# Exploring the interface of a minibinder against a sigma-70 region 4 protein

The starting design is a 74-residue helical minibinder that rests mainly through its third and fourth helices on an RNA polymerase sigma-70 region 4 domain-containing protein from Bacillota. All structures and effects on binding described here are computed, and none has been measured.

Target sequence: MSNKAVCRPKDKRKDEILRGYEYQMELTHSLENELETLIAGATKVTSVITDMPRGGDGLDSGDWIAKWEPLQLQIKAEIEESVKVRVEIMKHLDQVKTPKLRTVLQLTYVECLSQGEIAERMNYSIKQVYNLTNKALEQIKLV

Starting binder sequence: QTLFEFAEEMVKRYGIEMSEEEIKEAVAEFEATEPDLVALVELLDDEDSSSSSSSSSSIRRILGYLIILRALNQ

This is the structural model for those sequences.
């Protein structure tokens, strides 16, 4: 996401608020990495770095079970929040009546694509994506 | 893509010894014990009939992890 010279929309406040789902997806990605690590540990005991110390085999014991309950609650809470935020953003985007303009915003704020990716998908220039984004945001009212 | 398909993908990806029937049971048990989460994800599927959202796949992937971890904990 990042470091290319891509202009943020003119309305910085709307842009910041509507990027709430992108933020949730970053949290979801971090959670996925934690879960992937736990699954890899649970299905195979692979320690490429240290193979001598055989201290604790907590992966299949009570240590794993003790961490399971808080992790389940965290996962559930993050899923519920992510879905809530996505639904709220989709409702805001419904204010945009022109399908082309709504699509640009959906790709930006729900699919979380960069302007370059949107330009490529819609076969537009980056400048045109920027202009369409600004035009579409003008149709959205946030309280 | 259904929760079963995503759970199956993860079982194959990590080499977990679970048959197709065991995966179906794990998914069914999850759906029975977490109906609120399933309902929320299904709400996303009702937003529009056009194409499935790639960003919602992350949420389904998290559910797949939860299903598999829960099965392994048993």
């Amino acid at each position: 996401m990042s470091n290319k010279a891509v202009c943020r929309p003119k309305d910085k406040r709307k842009d910041e608020i509507l990027r709430g789902y992108e933020y949730q997806m970053e949290l979801t990605h971090s959670l996925e990495n934690e879960l992937e690590t736990l699954i890899a540990g649970a299905t195979k005991v692979t320690s490429v770095i240290t193979d001598m110390p055989r201290g604790g085999d907590g992966l299949d014991s009570g240590d794993w079970i003790a961490k399971w309950e808080p992790l389940q609650l965290q996962i559930k809470a993050e899923i519920e929040e992510s879905v809530k935020v996505r639904v709220e953003i989709m409702k805001h985007l419904d204010q945009v009546k022109t399908p082309k303009l709504r699509t640009v915003l959906q790709l930006t704020y729900v699919e979380c694509l960069s302007q370059g990716e949107i330009a490529e998908r819609m076969n537009y220039s980056i400048k045109q994506v920027y202009n369409l984004t600004n035009k579409a945001l003008e149709q959205i009212k946030l309280v | 893509q259904t929760l079963f398909e995503f759970a199956e993908e993860m079982v194959k990806r990590y080499g977990i010894e679970m048959s197709e029937e065991e995966i179906k049971e794990a998914v069914a048990e999850f759906e029975a014990t977490e109906p609120d989460l399933v309902a929320l994800v299904e709400l996303l599927d009702d937003e529009d009939s056009s194409s499935s959202s790639s960003s919602s796949s992350s949420i389904r992937r998290i559910l797949g992890y939860l299903i598999i971890l829960r099965a392994l904990n048993q």

The binder's fourth helix covers a largely nonpolar strip that includes target Leu35, Ile39, Trp68 and Ile79, while its third helix reaches target Val83. Salt bridges engage target Glu32, Lys76 and Arg86. Each mutant is compared with the parent sequence, the best design so far, and its mutations carry forward only if predicted binding improves.

## Arginine 61 to threonine

Binder Arg61 forms a salt bridge with target Glu32. Once threonine replaces it, the binder is predicted to bind more loosely. The mutant cannot be placed reliably, but losing the charge pair is a plausible cause.

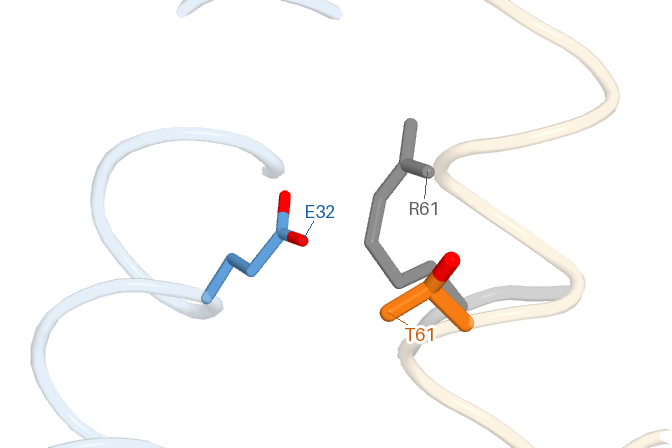
Arginine 61 to threonine, with the old side chain gray, the new one orange and target Glu32 blue. These views use one predicted model apiece and draw its polar contacts as dashes; the text follows the consensus of the predictions, so the two can differ.

## Leucine 44 to methionine

Binder Leu44 rests against target Val83 and Arg86. With methionine in place, predicted binding roughly matches that of the parent sequence. Methionine touches the same residues, suggesting that either nonpolar side chain serves.

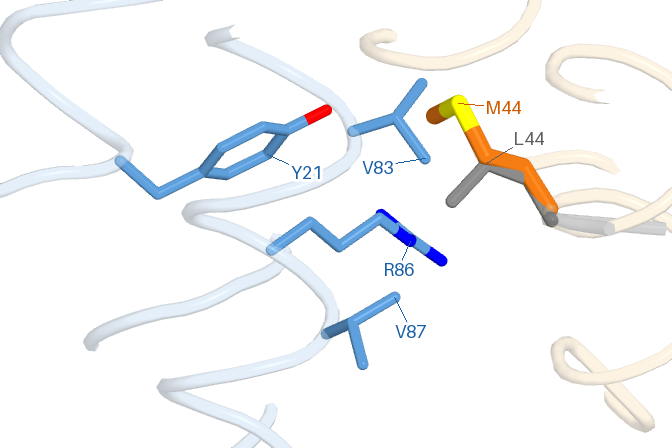
Leucine 44 to methionine, beside target Val83 and Arg86.

## Serine 58 to arginine

Binder Ser58 grazes target Thr28 and Glu32. Where arginine is introduced, computed affinity is essentially preserved. Arginine lies against target Thr28 and His29 and pairs with Glu32, but the cost of immobilizing a long side chain may offset these contacts.

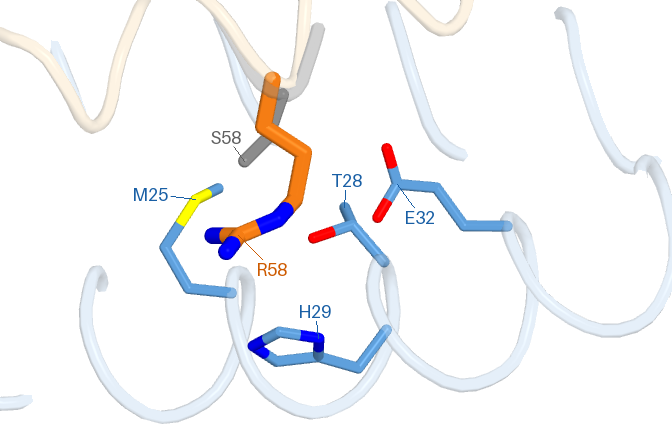
Serine 58 to arginine, near target Thr28, His29 and Glu32.

## Tyrosine 14 to phenylalanine and glutamate 47 to lysine

Binder Tyr14, in the first helix, touches target Ile39 and hydrogen-bonds to Glu36, while binder Glu47 pairs with target Arg86. When both change, modeled binding holds. Phenylalanine contacts target Glu36, Ile39 and Ala40, and lysine finds no lasting partner. Neither original polar interaction appears essential.

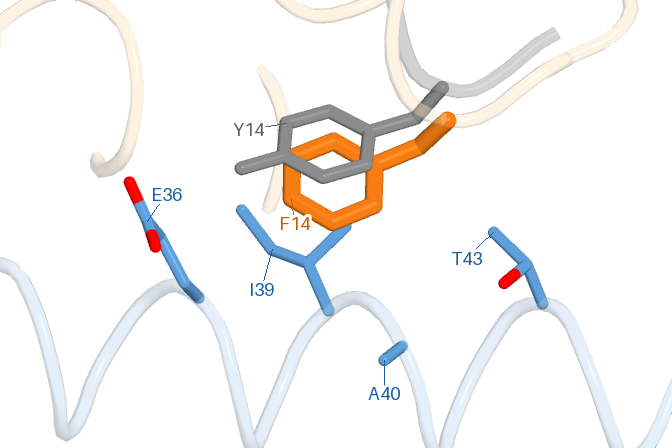
Tyrosine 14 to phenylalanine, with target Glu36, Ile39 and Ala40.

## Leucine 37 to histidine

Binder Leu37, in the third helix, lies against target Lys76 and Ile79. Once it becomes histidine, the binder is expected to bind far more loosely. No dependable arrangement emerges, although a polar ring probably suits this nonpolar contact poorly.

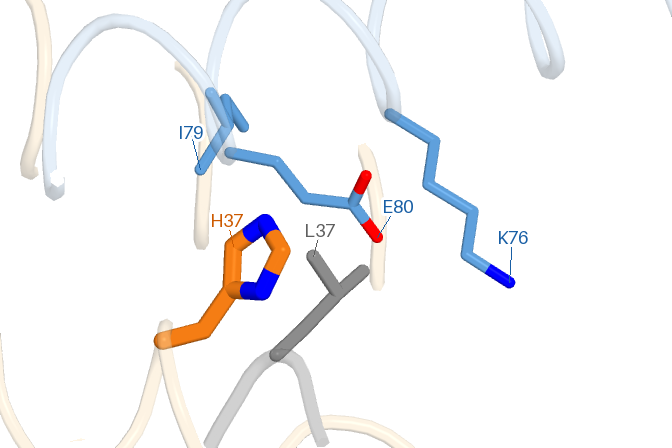
Leucine 37 to histidine, near target Lys76, Ile79 and Glu80.

## Glutamate 47 to aspartate and serine 55 to asparagine

Binder Glu47 pairs with target Arg86, and binder Ser55 touches target Glu111 and hydrogen-bonds to the backbone of Val110. With both mutations in place, the binder is predicted to perform much like the parent sequence. The salt bridge and hydrogen bond both survive, which likely explains the tolerance.

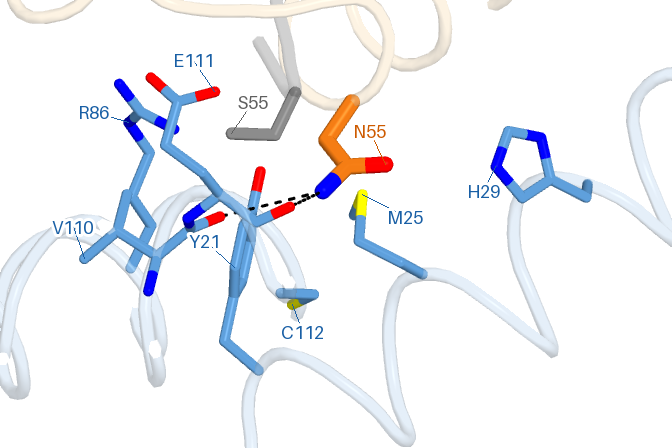
Serine 55 to asparagine, with target Met25, Val110 and Glu111.

## Isoleucine 16 to alanine and leucine 37 to glutamate

Binder Ile16, in a loop, touches target Thr43, while binder Leu37 meets target Lys76 and Ile79. Where both are mutated, computed affinity falls sharply. The binding geometry is uncertain and the two effects cannot be separated, but the result fits a need for nonpolar character at position 37.

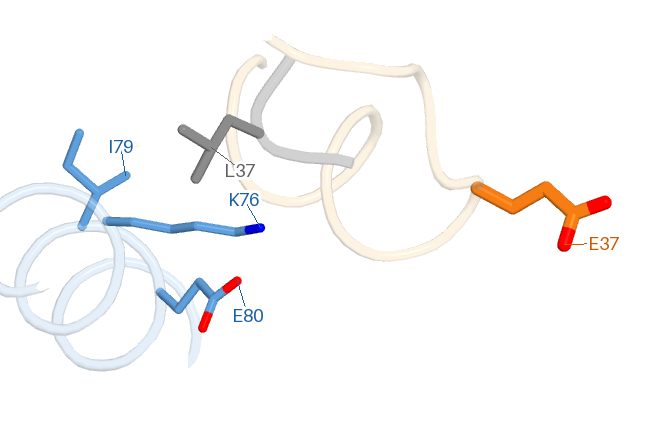
Leucine 37 to glutamate, overlaid on the earlier design's pose beside target Lys76, Ile79 and Glu80.

## Leucine 69 to isoleucine

Binder Leu69 nestles among target Leu35, Leu38, Ile39, Trp64 and Trp68. After this mutation, predicted binding is about the same. Isoleucine keeps only target Ile39 and Trp68, so the contacts alone do not explain the result.

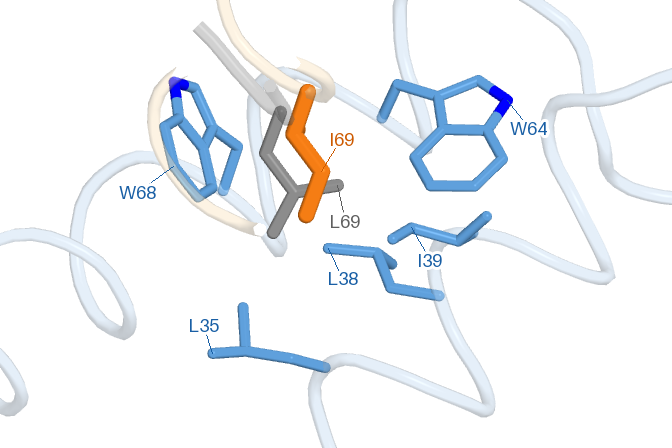
Leucine 69 to isoleucine, among target Leu35, Leu38, Ile39, Trp64 and Trp68.

## Glutamate 47 to leucine and leucine 66 to methionine

Binder Glu47 pairs with target Arg86, and binder Leu66 contacts target Trp68, Gln72 and Ile75. Once both are replaced, the binder is predicted to bind far more tightly, and this mutant becomes the parent sequence.

Binder Leu47 now leans on target Arg86 while binder Asp48 takes over the salt bridge, and binder Ser55 gains a hydrogen bond to target Tyr21. Binder Met66 keeps its predecessor's neighbors. Leucine may shield the arginine's hydrocarbon stem, and flexible methionine may fit its site better, but neither mutation can be credited separately.

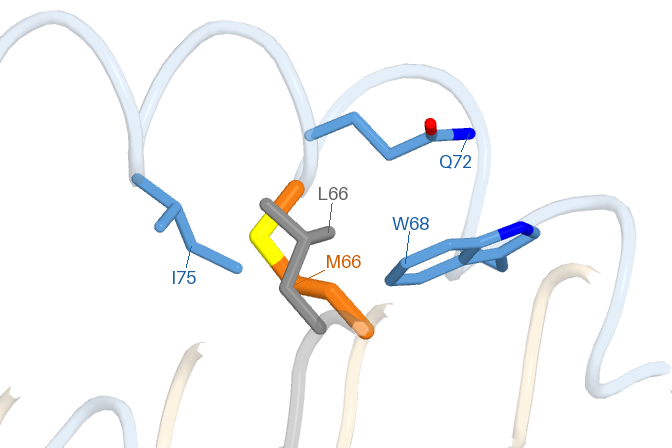
Leucine 66 to methionine, beside target Trp68, Gln72 and Ile75.

## Isoleucine 62 to alanine and methionine 66 to alanine

Binder Ile62 touches target Thr28, Leu31, Glu32, Leu35 and Ile75. One turn along, binder Met66 meets target Trp68, Gln72 and Ile75. With both alanines in place, predicted binding falls far below that of the parent sequence. The methyl groups only brush the target, suggesting that bulk is needed at one or both positions.

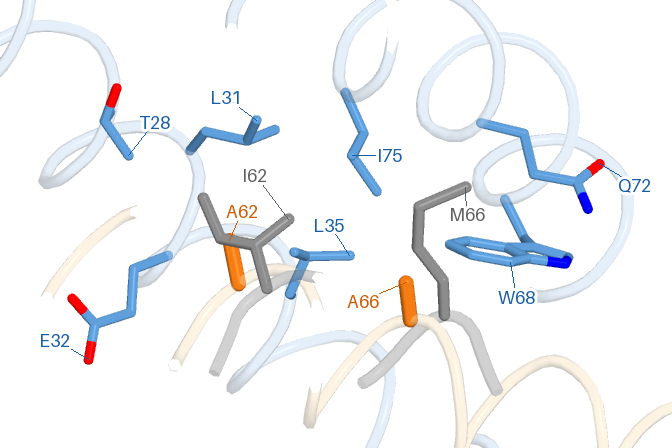
Isoleucine 62 and methionine 66 to alanine, with target Leu31, Leu35, Trp68 and Ile75.

## Tyrosine 14 to histidine and serine 52 to glutamate

Binder Tyr14 now rests on target Ile39, and binder Ser52, in a loop, hydrogen-bonds to target Glu111. Where both change, modeled affinity stays about level. Histidine keeps the Ile39 contact, while glutamate scarcely reaches Glu111. A ring may suffice at position 14, and the loop's hydrogen bond seems dispensable.

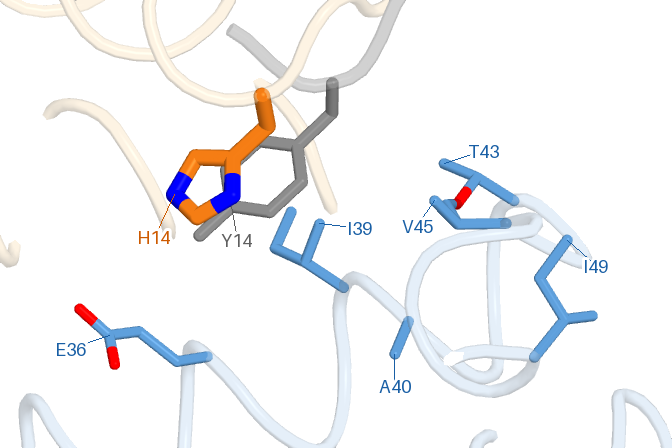
Tyrosine 14 to histidine, near target Glu36, Ile39 and Ala40.

## Isoleucine 62 to tryptophan and arginine 70 to valine

Binder Ile62 sits among target residues including Leu31, Leu35 and Ile75, and binder Arg70 hydrogen-bonds to target Gln72. Once both are mutated, the binder is expected to bind much more weakly. Its placement is unresolved. Tryptophan may be too large for the site, although valine could also contribute.

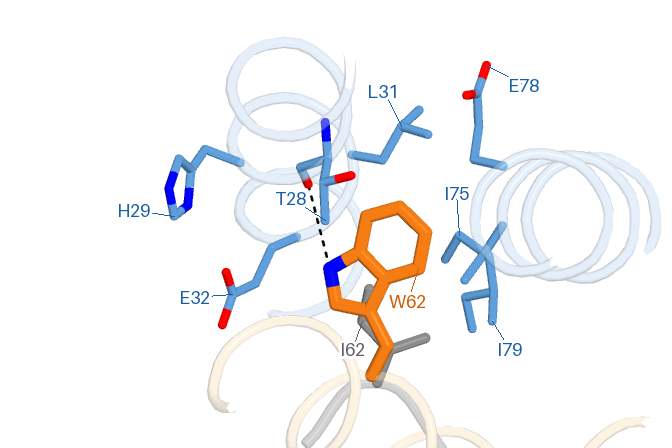
Isoleucine 62 to tryptophan, with target Thr28, Leu31, Ile75 and Ile79.

## Tyrosine 65 to lysine

Binder Tyr65 lies across target Glu32, Leu35, Glu36 and Ile39, hydrogen-bonding to Glu36. With lysine in place, the binder is predicted to outperform the parent sequence, and the mutation carries forward. Lysine forms salt bridges with both glutamates while still touching Ile39. A positive tip on a hydrocarbon stem probably suits this acidic edge of the nonpolar strip.

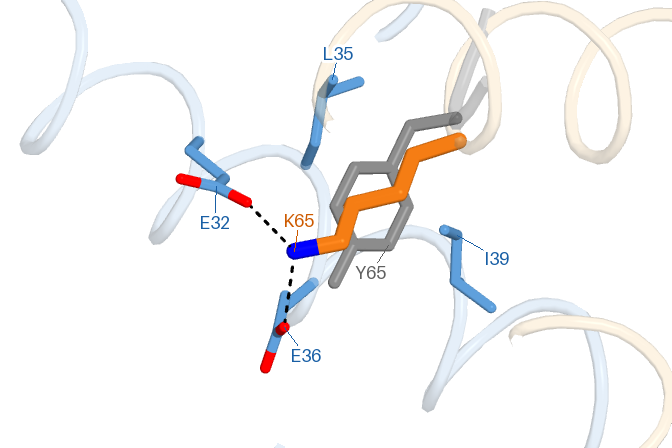
Tyrosine 65 to lysine, beside target Glu32, Leu35, Glu36 and Ile39.

## Aspartate 36 to glutamate

Binder Asp36, in the third helix, has no persistent target contact. Where glutamate replaces it, computed affinity drops. The new side chain also lacks a steady partner, leaving the cause unclear.

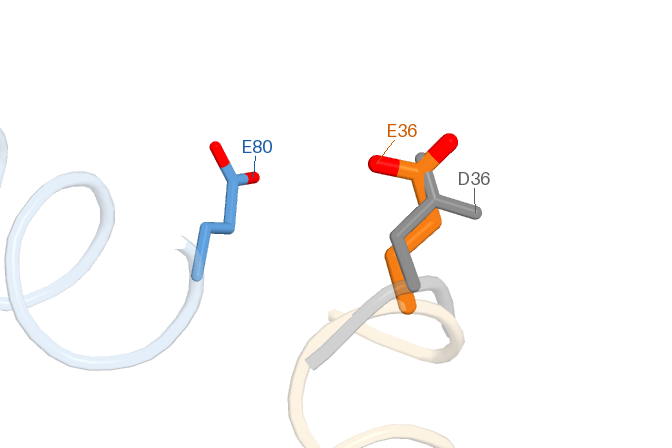
Binder aspartate 36 to glutamate, with target Glu80.

## Glutamate 34 to lysine

Binder Glu34 reaches from a loop to pair with target Lys76. After the charge reversal, predicted binding worsens greatly. The new lysine merely grazes target Gln72. Losing the salt bridge, perhaps with added repulsion from target Lys76, is the likely reason.

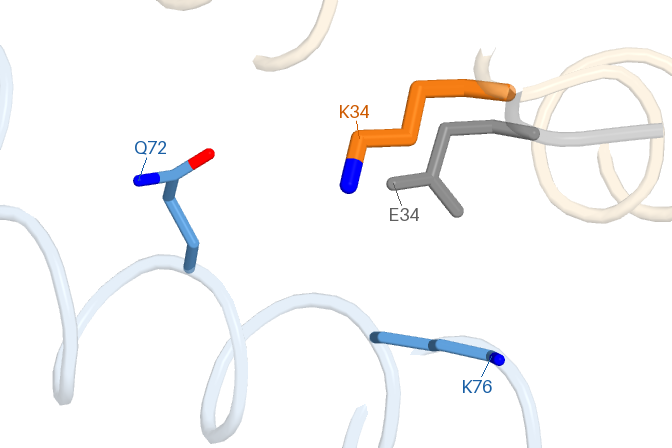
Glutamate 34 to lysine, near target Gln72 and Lys76.

## Arginine 70 to asparagine

Binder Arg70 rests on target Trp68 and hydrogen-bonds to Gln72. Once it becomes asparagine, the binder is predicted to bind much as before. Asparagine touches and hydrogen-bonds to target Trp68, possibly compensating for the lost bond.

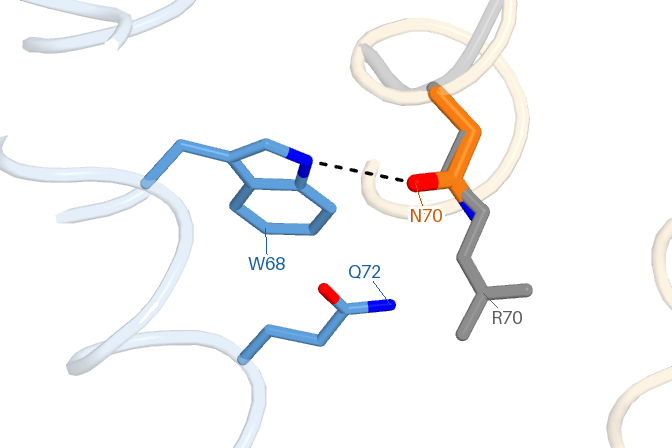
Arginine 70 to asparagine, beside target Trp68 and Gln72.

## Leucine 44 to methionine in the current parent sequence

Binder Leu44 now contacts only target Arg86. With methionine in place, modeled binding again roughly matches that of the parent sequence. Methionine also reaches target Val83, but that contact apparently adds little.

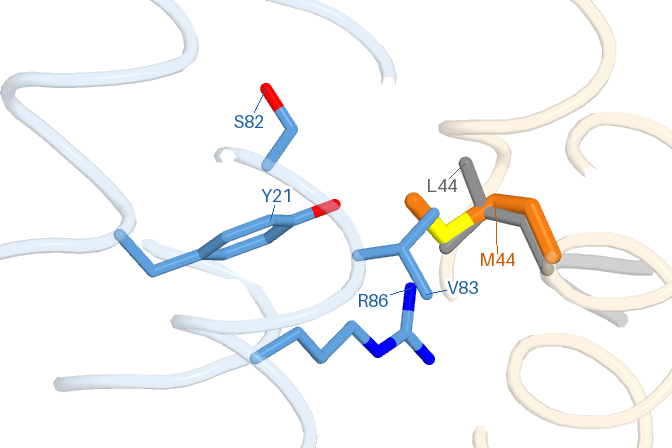
Leucine 44 to methionine, with target Ser82, Val83 and Arg86.

## Aspartate 36 to glutamate and arginine 70 to asparagine

Binder Asp36 has no stable target partner, while binder Arg70 engages target Trp68 and Gln72. Where the mutations are combined, predicted affinity declines. Asparagine hydrogen-bonds to target Trp68, and binder Glu36 approaches the like-charged target Glu80. The single mutants point to glutamate as the cause, possibly through repulsion.

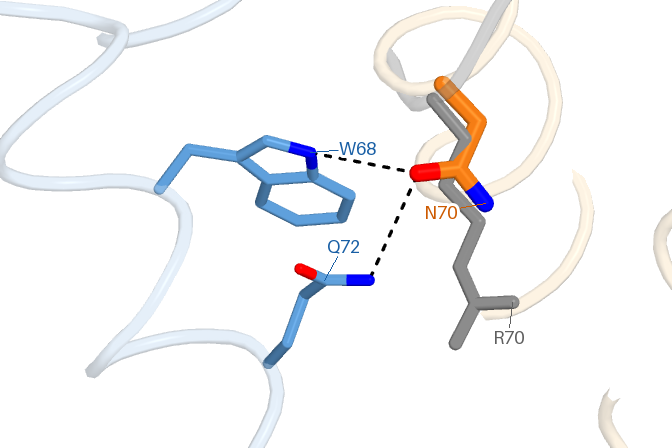
Arginine 70 to asparagine, with target Trp68 and Gln72.

## The resulting design and what this target favors

The best design carries glutamate 47 to leucine, tyrosine 65 to lysine and leucine 66 to methionine, and is predicted to bind far better than the starting design.

Final binder sequence: QTLFEFAEEMVKRYGIEMSEEEIKEAVAEFEATEPDLVALVELLDDLDSSSSSSSSSSIRRILGKMIILRALNQ

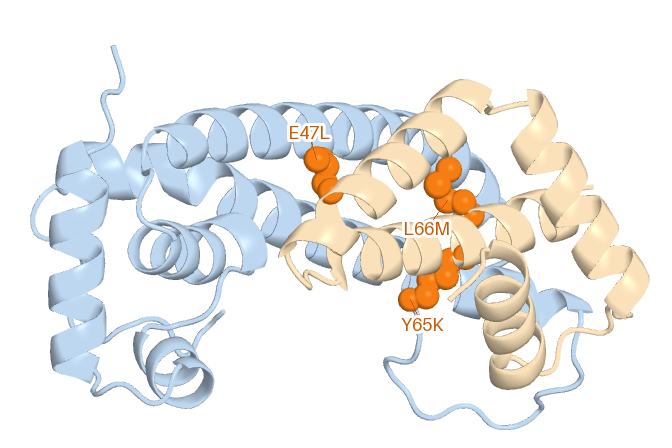
The final complex, with the target pale blue, the binder pale orange and the mutated side chains as orange spheres.

The predictions favor a core of medium-sized nonpolar side chains: binder Leu37 against target Ile79, and binder Ile62 and Met66 around target Ile75. They also favor binder Leu47 against target Arg86, a benefit seen only together with Met66. Around this core they reward complementary charges, with binder Glu34 facing target Lys76, and binder Arg61 and Lys65 facing the acidic patch of target Glu32 and Glu36.

Binder positions 14, 44, 52, 55, 58, 69 and 70 each accept a substitution with little predicted effect. The binder changes to avoid are polar residues at 37, a positive charge at 34, loss of the charge at 61 and glutamate at 36, along with paired alanines at 62 and 66, or tryptophan at 62 combined with valine at 70.